Fitting a minibinder to a riboflavin kinase

A patch of oily side chains with a charged rim poses a double problem: a binder has to cover the greasy surface without burying a charge that has no partner. This site on riboflavin kinase from Candidatus Roizmanbacteria combined an isoleucine-rich helix, strands bearing aromatic rings, and loops with basic side chains. Every pose, contact and binding effect described here was predicted from structure, and none was measured.

The target sequence: MTTFTSHQIKGRGRARKLGYPTINLEIPENLDLKEGVYGVQFMVDEKKYLGAMHYGPSPTFNDEEKTLEVFLIDLKDKAIPETNGKTLRINILKYLREILSFKDIDKLTNQIIEDIREIISLKDD

The starting binder, 89 residues long: MSAKQTIPYGNRALVFLLKLALNAFLGGPDKVDVEPILDKDGNLTDLRLHFDPSVSEDEREEVREIAKQVLPAHQRYAAEVRAAEAAAQ

A model of the two together, with the target as the first chain:
């Protein structure tokens, strides 16, 4: 089981943000993770959240940079946590898959649904 | 079930996973954001896409087509979950 700490960094995009929090993380120097999508436990201020994490390439000006980002899933009655300036702890629960190929739209659709099932199943852990 | 008791983890997971896939296709983070549209009972009825101005019309059409494929698959999943919850009561 892999656990690491990080800090929030600023995202780069200009698309309008409409209420679903995504947290961009500084990539720890010695992070040894396979690129892909993970189910994670996200912890800040001793509060725990179920999350989905993406680690992998992001097209940038130099094209070599990777991103590490977490999306909080279990926010039903919880306020969005304050994460800027805080130590964030990530506990990896499960590697879900590699980053999807866009050339097979039917496989993409089925994979998204399977990912949703897997991520929801982690809530009981 | 209350109007706020949709499949919140499923809808949030869909938004993230679709947003991730679409932005990878468009060549960067935050090229598109995905807004779920819910009815009064909390069921997902549509996905509205918000594009960065740099995204071309051809790319926008490709991305809209992907969202059109994903939406009914997710709706079927959500209906299965609701049916399973009702049967357990």
């Amino acid at each position: 089981m892999t656990t690491f700490t990080s800090h929030q960094i600023k995202g780069r995009g200009r698309a309008r943000k409409l209420g679903y929090p995504t947290i961009n993380l500084e990539i720890p120097e010695n992070l040894d993770l396979k690129e892909g999508v993970y189910g994670v436990q996200f912890m800040v201020d001793e509060k725990k959240y179920l999350g989905a994490m993406h680690y992998g390439p992001s097209p940038t000006f130099n094209d070599e940079e990777k991103t590490l980002e977490v999306f909080l899933i279990d926010l039903k009655d919880k306020a969005i946590p304050e994460t800027n300036g805080k130590t964030l702890r990530i506990n990896i629960l499960k590697y879900l898959r590699e980053i999807l190929s866009f050339k097979d739209i039917d496989k993409l659709t089925n994979q998204i649904i399977e990912d949703i099932r897997e991520i929801i199943s982690l809530k009981d852990d | 079930m209350s109007a706020k008791q949709t499949i919140p983890y499923g809808n949030r997971a869909l938004v993230f996973l679709l947003k991730l896939a679409l932005n990878a296709f468009l060549g960067g983070p935050d090229k598109v954001d995905v807004e779920p549209i819910l009815d009064k009972d909390g069921n997902l009825t549509d996905l509205r896409l918000h594009f960065d101005p740099s995204v071309s019309e051809d790319e926008r059409e490709e991305v809209r087509e992907i969202a059109k494929q994903v939406l009914p698959a997710h709706q079927r999943y959500a209906a299965e979950v609701r049916a399973a919850e009702a049967a357990a009561q």

The binder presented two helices and parts of two strands to the site. Each trial made several replacements in the parent sequence, meaning the best design up to that point, and was judged against it.

Trial 1 combined L17Y and I66Y. Binder Leu17, on the first helix, lay against target Ile112 and Asp115, while Ile66, on the second, met target Ile105. The pair was predicted to be detrimental to binding and was dropped. No reliable pose emerged, but rigid rings may have been too bulky for these places.

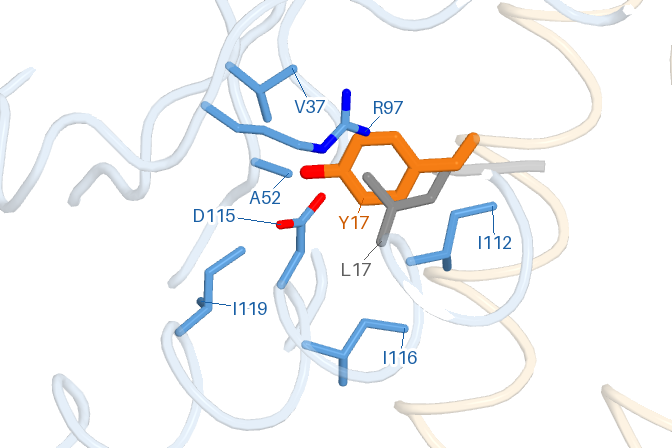
L17Y near target Val37, Ile112 and Asp115, with the old side chain gray, the new one orange and target residues blue. The close-ups each come from a single predicted structure, whose polar contacts are dashed; the text follows the consensus of the predictions, so the two can differ.

Trial 2 made Y9F and L20M in the first helix. Binder Tyr9 touched target Ile73, Asp74, Ile120 and Lys123, and Leu20 touched target His54. The change hurt predicted binding, and the complex could not be placed with confidence. Tyrosine's hydroxyl might have suited its partly charged surroundings, though methionine could equally have been responsible.

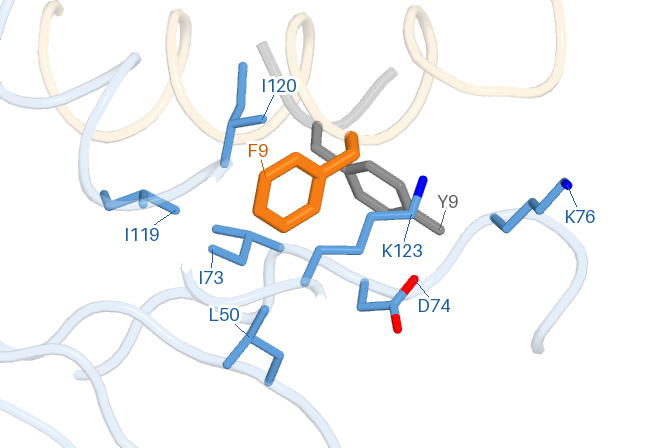
Y9F among target Ile73, Asp74, Ile120 and Lys123.

Trial 3 paired L18W with E35G. The binder's helical Leu18 rested on target Ile112, and its first-strand Glu35 on the target's own Leu18. The variant was a worse predicted binder than the parent sequence, with no dependable pose. Tryptophan could have crowded the interface, or glycine loosened the strand.

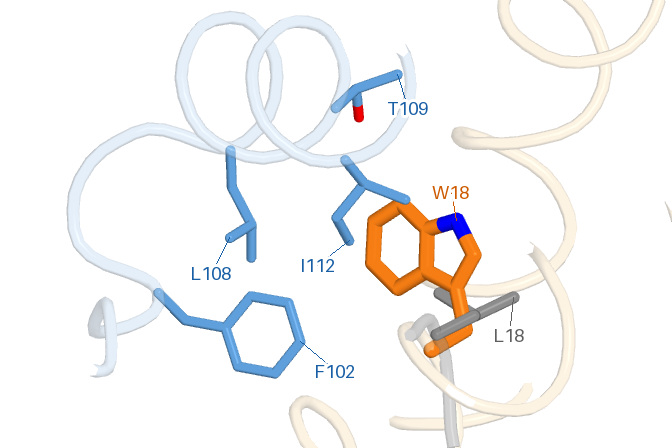
L18W beside target Phe102, Leu108 and Ile112.

Trial 4 introduced L17K and D30R. Binder Leu17 sat against target Ile112 and Asp115, while the loop residue Asp30 hydrogen-bonded to the backbone of target Gly13 and Ala15 and formed a salt bridge with target Lys17. Modelled binding was greatly impaired. The pose was uncertain, but a charge in an oily pocket and an arginine facing a lysine were both plausible costs.

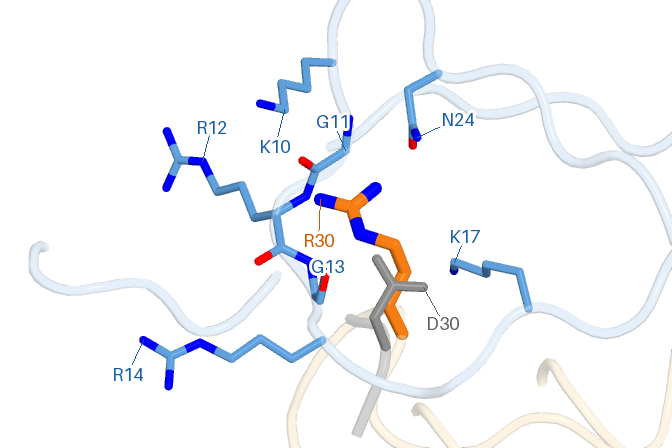
D30R, laid onto the earlier design's pose, near target Gly13, Arg14 and Lys17.

Trial 5 made K31L and Q69H. Binder Lys31, in a loop, grazed target Ala15, and Gln69, on the second helix, leaned on target Ile105. Together they were a large predicted upgrade, and the variant became the parent sequence. Both new residues kept the same partners, so local contacts did not explain the gain. Elsewhere, binder Arg12 gained a hydrogen bond to the backbone of target Leu72, Met1 reached target Lys123, and Leu20 reached target Ile99, suggesting that the whole binder sat better.

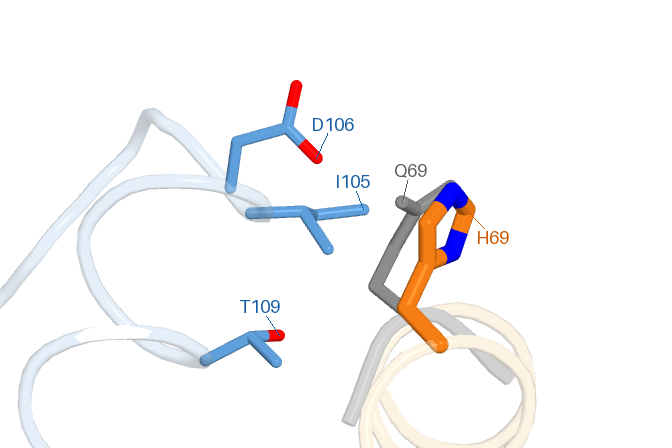
Q69H beside target Ile105, Asp106 and Thr109.

Trial 6 tried L17W and I66M. In the new parent sequence, Leu17 nestled among target Ile112, Asp115, Ile116 and Ile119, and Ile66 still met target Ile105. The pair was predicted to be strongly detrimental. Tryptophan also reached target Val37 and Ala52, but methionine only skimmed target Leu108, and the salt bridge from binder Glu80 to target Arg117 disappeared. The large ring may have wedged the surfaces apart.

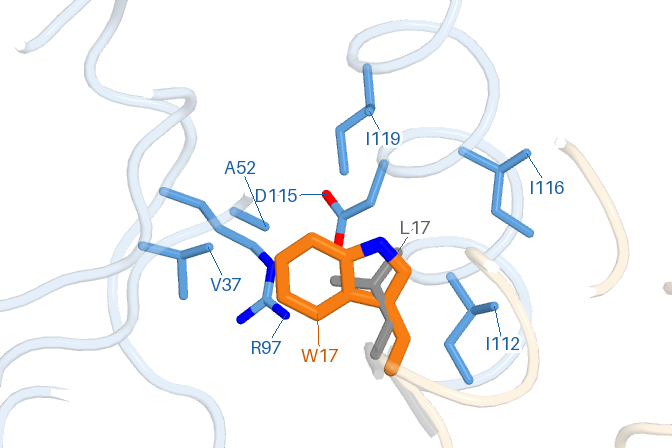
L17W among target Val37, Ala52, Ile112 and Ile116.

Trial 7 combined Q5Y, L17Y, D30L and D33E. Binder Gln5 had no lasting partner, Leu17 occupied its pocket, and Asp30 held target Gly13, Ala15 and Lys17. Asp33, on the first strand, touched target Arg16 and hydrogen-bonded to the backbone of target Leu18 and Gly19. The change badly hurt predicted binding and left no trustworthy pose. Crowding at position 17 and loss of the charge at 30 were possible causes.

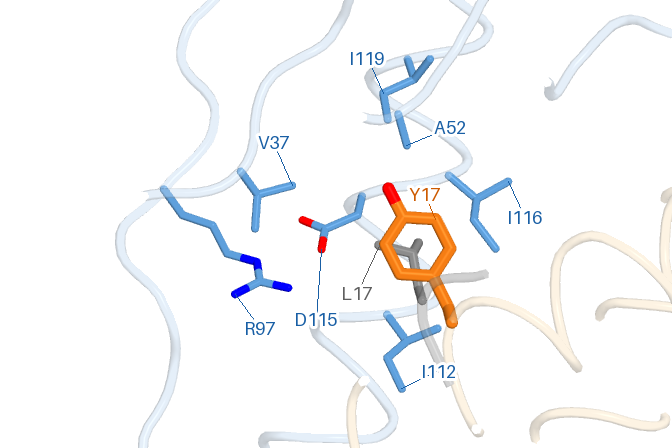
L17Y facing target Ile112, Asp115, Ile116 and Ile119.

Trial 8 made H69E and V70T in the second helix, where binder His69 touched target Ile105 and Val70 touched target Thr109. This variant was a much worse predicted binder. Glutamate stayed against Ile105, threonine made only glancing contacts, and binder Arg12 lost its backbone hydrogen bond. Added polarity probably suited this oily stretch poorly, and target Asp106 may have repelled the new acid.

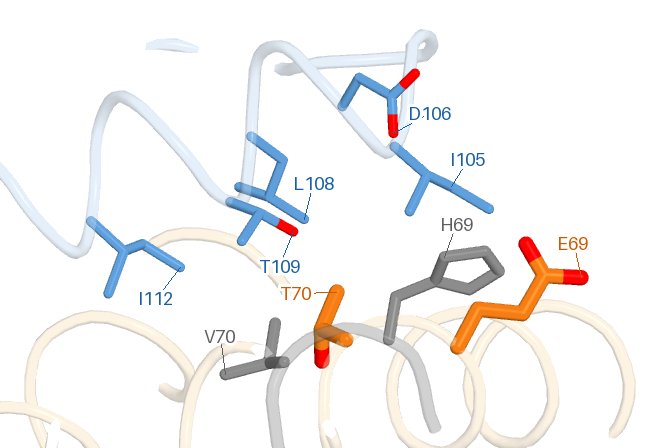
H69E and V70T opposite target Ile105, Asp106 and Thr109.

Trial 9 moved along that helix with A73G and H74Y. Binder Ala73 lay against target Ile113, and His74 brushed target Ile113 and Ile116. Modelled binding was severely impaired, and no clear pose was found. Glycine could have weakened the helix, or tyrosine's hydroxyl could have lacked a partner among the isoleucines.

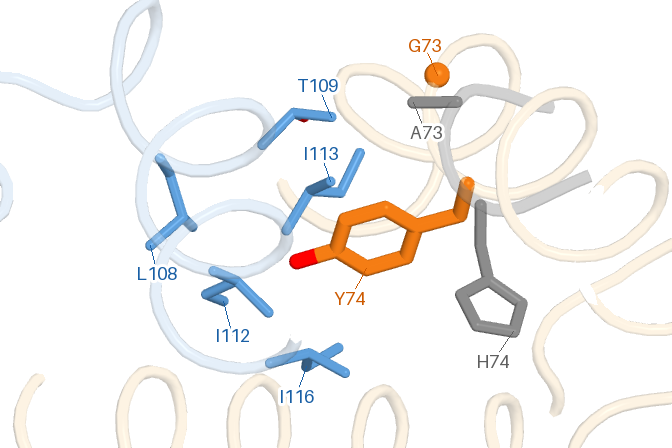
H74Y and A73G near target Ile112, Ile113 and Ile116.

Trial 10 combined T6I, P8S, D46E and H74F. Binder Thr6, early in the first helix, just reached target Ile120, and His74 brushed target Ile113 and Ile116. Neither Pro8 nor the second-strand Asp46 had a steady partner. The set was a predicted upgrade and became the parent sequence. Ile6 now pressed against Ile120, Phe74 against Ile113 and Ile116, and Ser8 against target Lys76, while Glu46 stayed free. Fuller hydrophobic coverage was a likely reason, though no replacement could be credited alone.

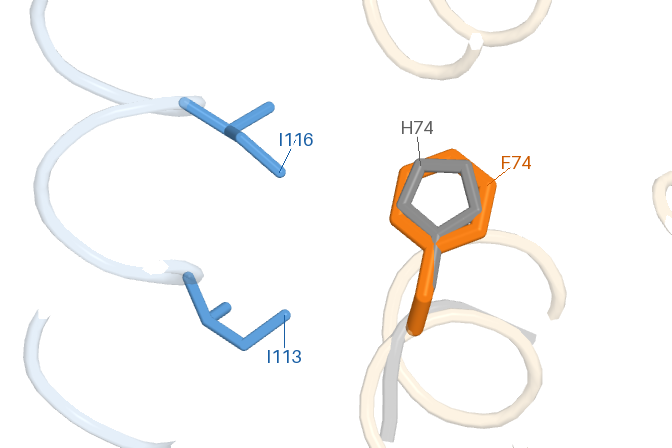
H74F beside target Ile113 and Ile116.

Trial 11 made M1I, I6D, S8I and A73G. Binder Met1 touched target Lys123, Ile6 met Ile120, Ser8 met Lys76, and Ala73 met Ile113. The set was predicted to be strongly detrimental. Asp6 hydrogen-bonded to the backbone of target Lys76, but the other new residues made little or no contact, and binder Tyr9 left its usual partners for target Leu75. The first helix seemed to have shifted, perhaps because aspartate suited Ile120 poorly.

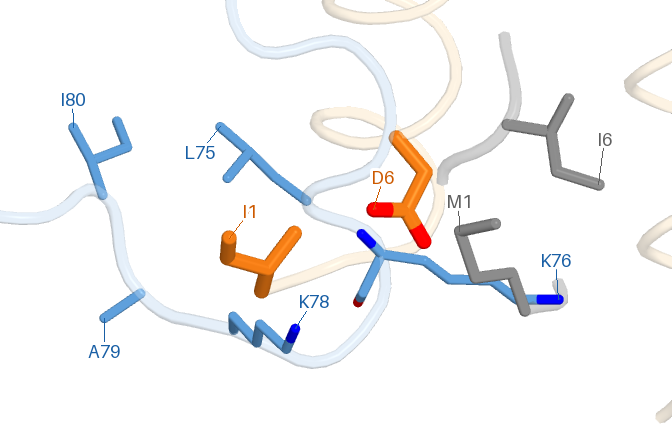
M1I and I6D near target Leu75 and Lys76, with the old binder laid onto the new pose.

Trial 12 altered the first helix with I6F, L18I, A24I and F25A. Binder Ile6 rested on target Ile120. Only light contacts joined Leu18 to target Ile112, Ala24 to target Ile99 and Leu100, and Phe25 to target Phe102. The change was about neutral for predicted binding and was not kept. Phe6 still covered Ile120, Ile18 remained peripheral, Ile24 settled against target Ile99 and Ser101, and Ala25 lost touch. Gains and losses may have cancelled.

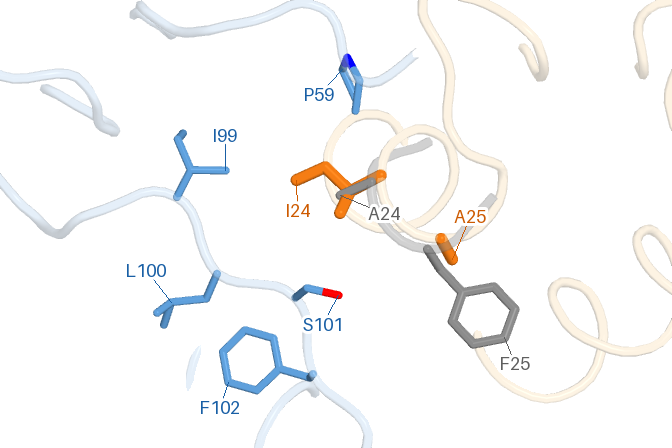
A24I and F25A near target Ile99, Ser101 and Phe102.

Trial 13 paired Q5I with L20A. Binder Gln5 had no steady contact, whereas Leu20 spanned target His54 and Ile99. The variant was a far worse predicted binder. Ile5 found no partner, Ala20 kept only His54, and binder Arg12 and Asp30 lost hydrogen bonds to the backbone of target Leu72 and Gly13. The shorter side chain at 20 probably left a gap.

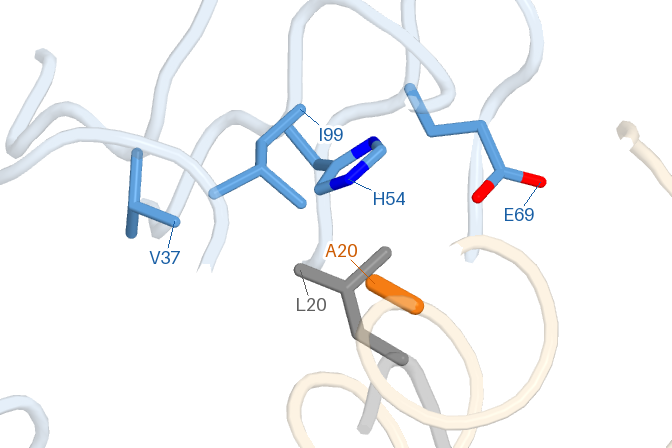
L20A near target Val37, His54 and Ile99.

Trial 14 combined G10M, F16V, L31W and D52Q. In the first helix, binder Gly10 skimmed target Ile116 and Ile120, and Phe16 touched target Thr22, Ala52 and Phe71. In the loops, Leu31 grazed target Arg14 and Asp52 formed a salt bridge with it. Modelled binding was greatly impaired. Met10 pressed on both isoleucines and Trp31 stayed marginal, but Val16 retained only Phe71 and Gln52 gave up the charge pairing. Those losses probably outweighed the added packing.

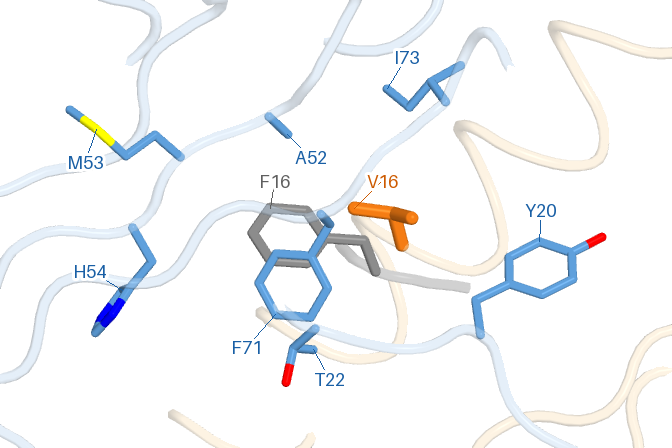
F16V facing target Thr22, Ala52 and Phe71.

Trial 15 made K19R and D33E. Binder Lys19, on the first helix, had no stable partner, while Asp33 hydrogen-bonded to the backbone of target Leu18 and Gly19. The pair was a predicted upgrade and became the parent sequence. Arg19 formed a hydrogen bond to the backbone of target Tyr20, whereas Glu33 only brushed target Arg14 and Leu18. Arginine's reach may have helped, but with other hydrogen bonds lost, the contacts gave an incomplete explanation.

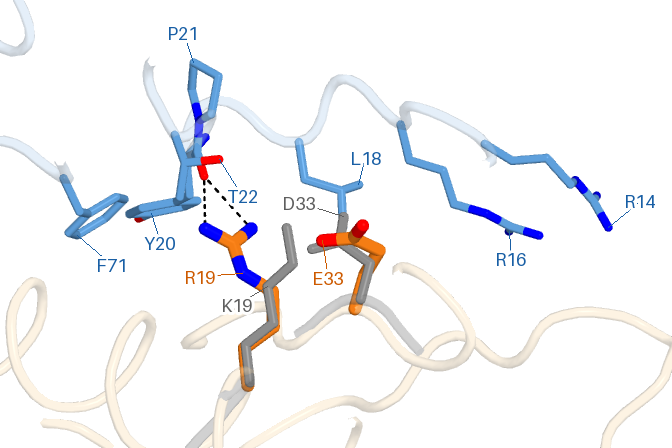
D33E and K19R near target Arg14, Leu18 and Tyr20.

Trial 16 tried A13G, L14F, V15S and G27K. Binder Ala13 and Leu14 both met target Ile116, Val15 met target Tyr20, and the loop residue Gly27 grazed target Pro59. The set was predicted to be detrimental. Phe14 spread across target Ile112, Ile113 and Ile116, but Gly13 and Lys27 made only faint contacts and Ser15 no steady one. Binder Ala73 and Phe74 each lost an isoleucine partner, so the new ring may have displaced the second helix.

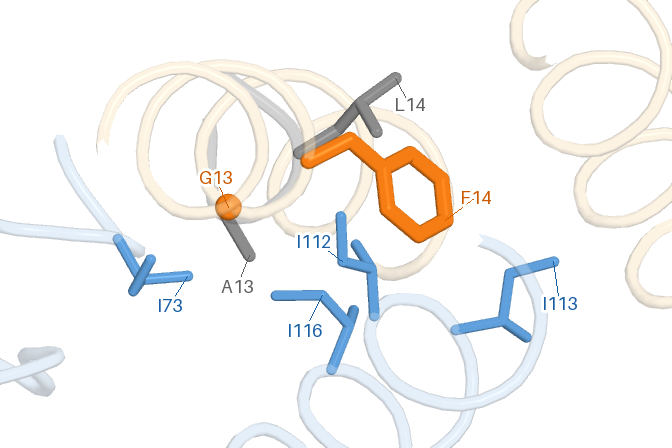
L14F and A13G near target Ile112, Ile113 and Ile116.

Trial 17 made R12K and E33D. Binder Arg12 lay along target Phe71, Ile73 and Leu75 and hydrogen-bonded to the backbone of target Leu72, while Glu33 brushed target Arg14 and Leu18. The change hurt predicted binding. Lysine lost Leu75 and the hydrogen bond, and Asp33 did not recover its earlier backbone bonds. Arginine's flat, longer head group probably offered more than charge alone.

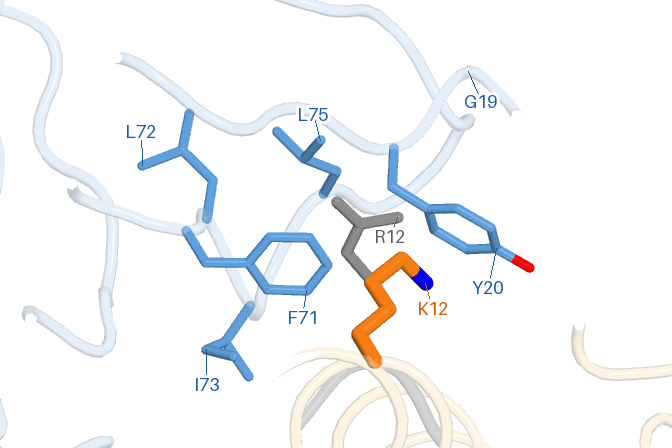
R12K beside target Phe71, Leu72, Ile73 and Leu75.

Trial 18 paired I6R with G10A. Binder Ile6 covered target Ile120, and Gly10 skimmed target Ile116 and Ile120. The variant was a much worse predicted binder. Neither new residue held a contact, and binder Tyr9 also lost Ile120. As with aspartate, a charge at position 6 may have pushed this end of the helix away.

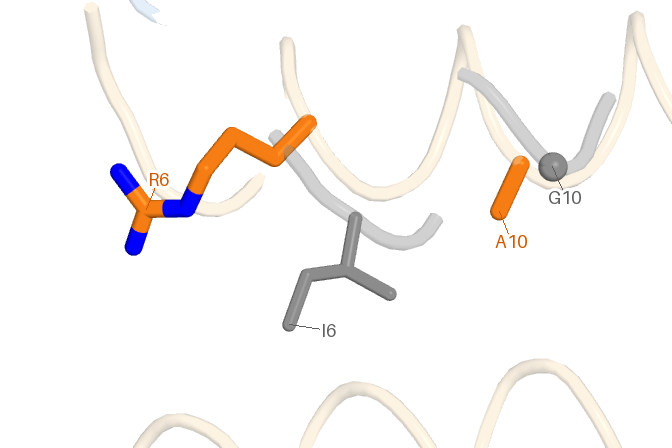
I6R and G10A, with the old binder laid onto the new pose.

The best design was therefore that of trial 15, carrying T6I, P8S, K19R, K31L, D33E, D46E, Q69H and H74F. It had a confidently modelled interface and was predicted to bind far better than the start.

Its sequence: MSAKQIISYGNRALVFLLRLALNAFLGGPDLVEVEPILDKDGNLTELRLHFDPSVSEDEREEVREIAKHVLPAFQRYAAEVRAAEAAAQ

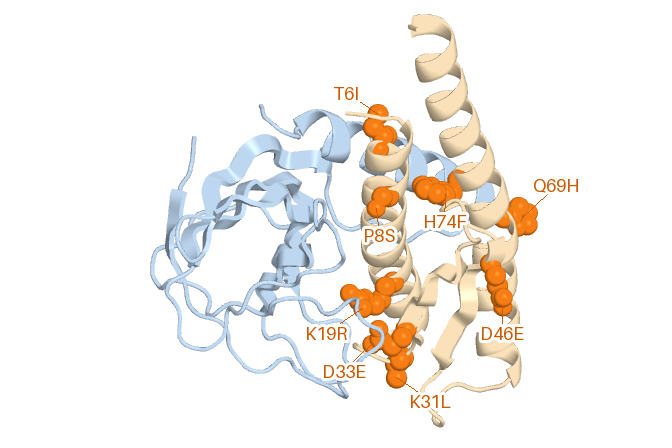
The whole final complex, with the target pale blue, the binder pale orange and side chains that differ from the start as orange spheres.

For this target, the predictions favored closely fitted, mostly hydrophobic cover along its isoleucine-rich helix. That meant binder Ile6 or Phe6 over target Ile120, Leu17 against Ile112 and Ile116, Ile66 and His69 beside Ile105, Val70 on Thr109, and Ala73, Phe74 and Tyr77 around Ile113. Across the target's strands, they favored full-sized Phe16 and Leu20, with Tyr9 at the neighboring loop. Around the rim, they favored binder Arg12 and Arg19 bonding to target backbone, and acidic Asp52 and Glu80 opposite target Arg14 and Arg117.

The predictions disfavored variants with a large ring or a charge at binder position 17, a charge at 6, added polarity at 69 and 70, smaller side chains at 16 or 20, or glycine at 13 or 73. Because replacements were always tested together, each of these preferences remained an inference.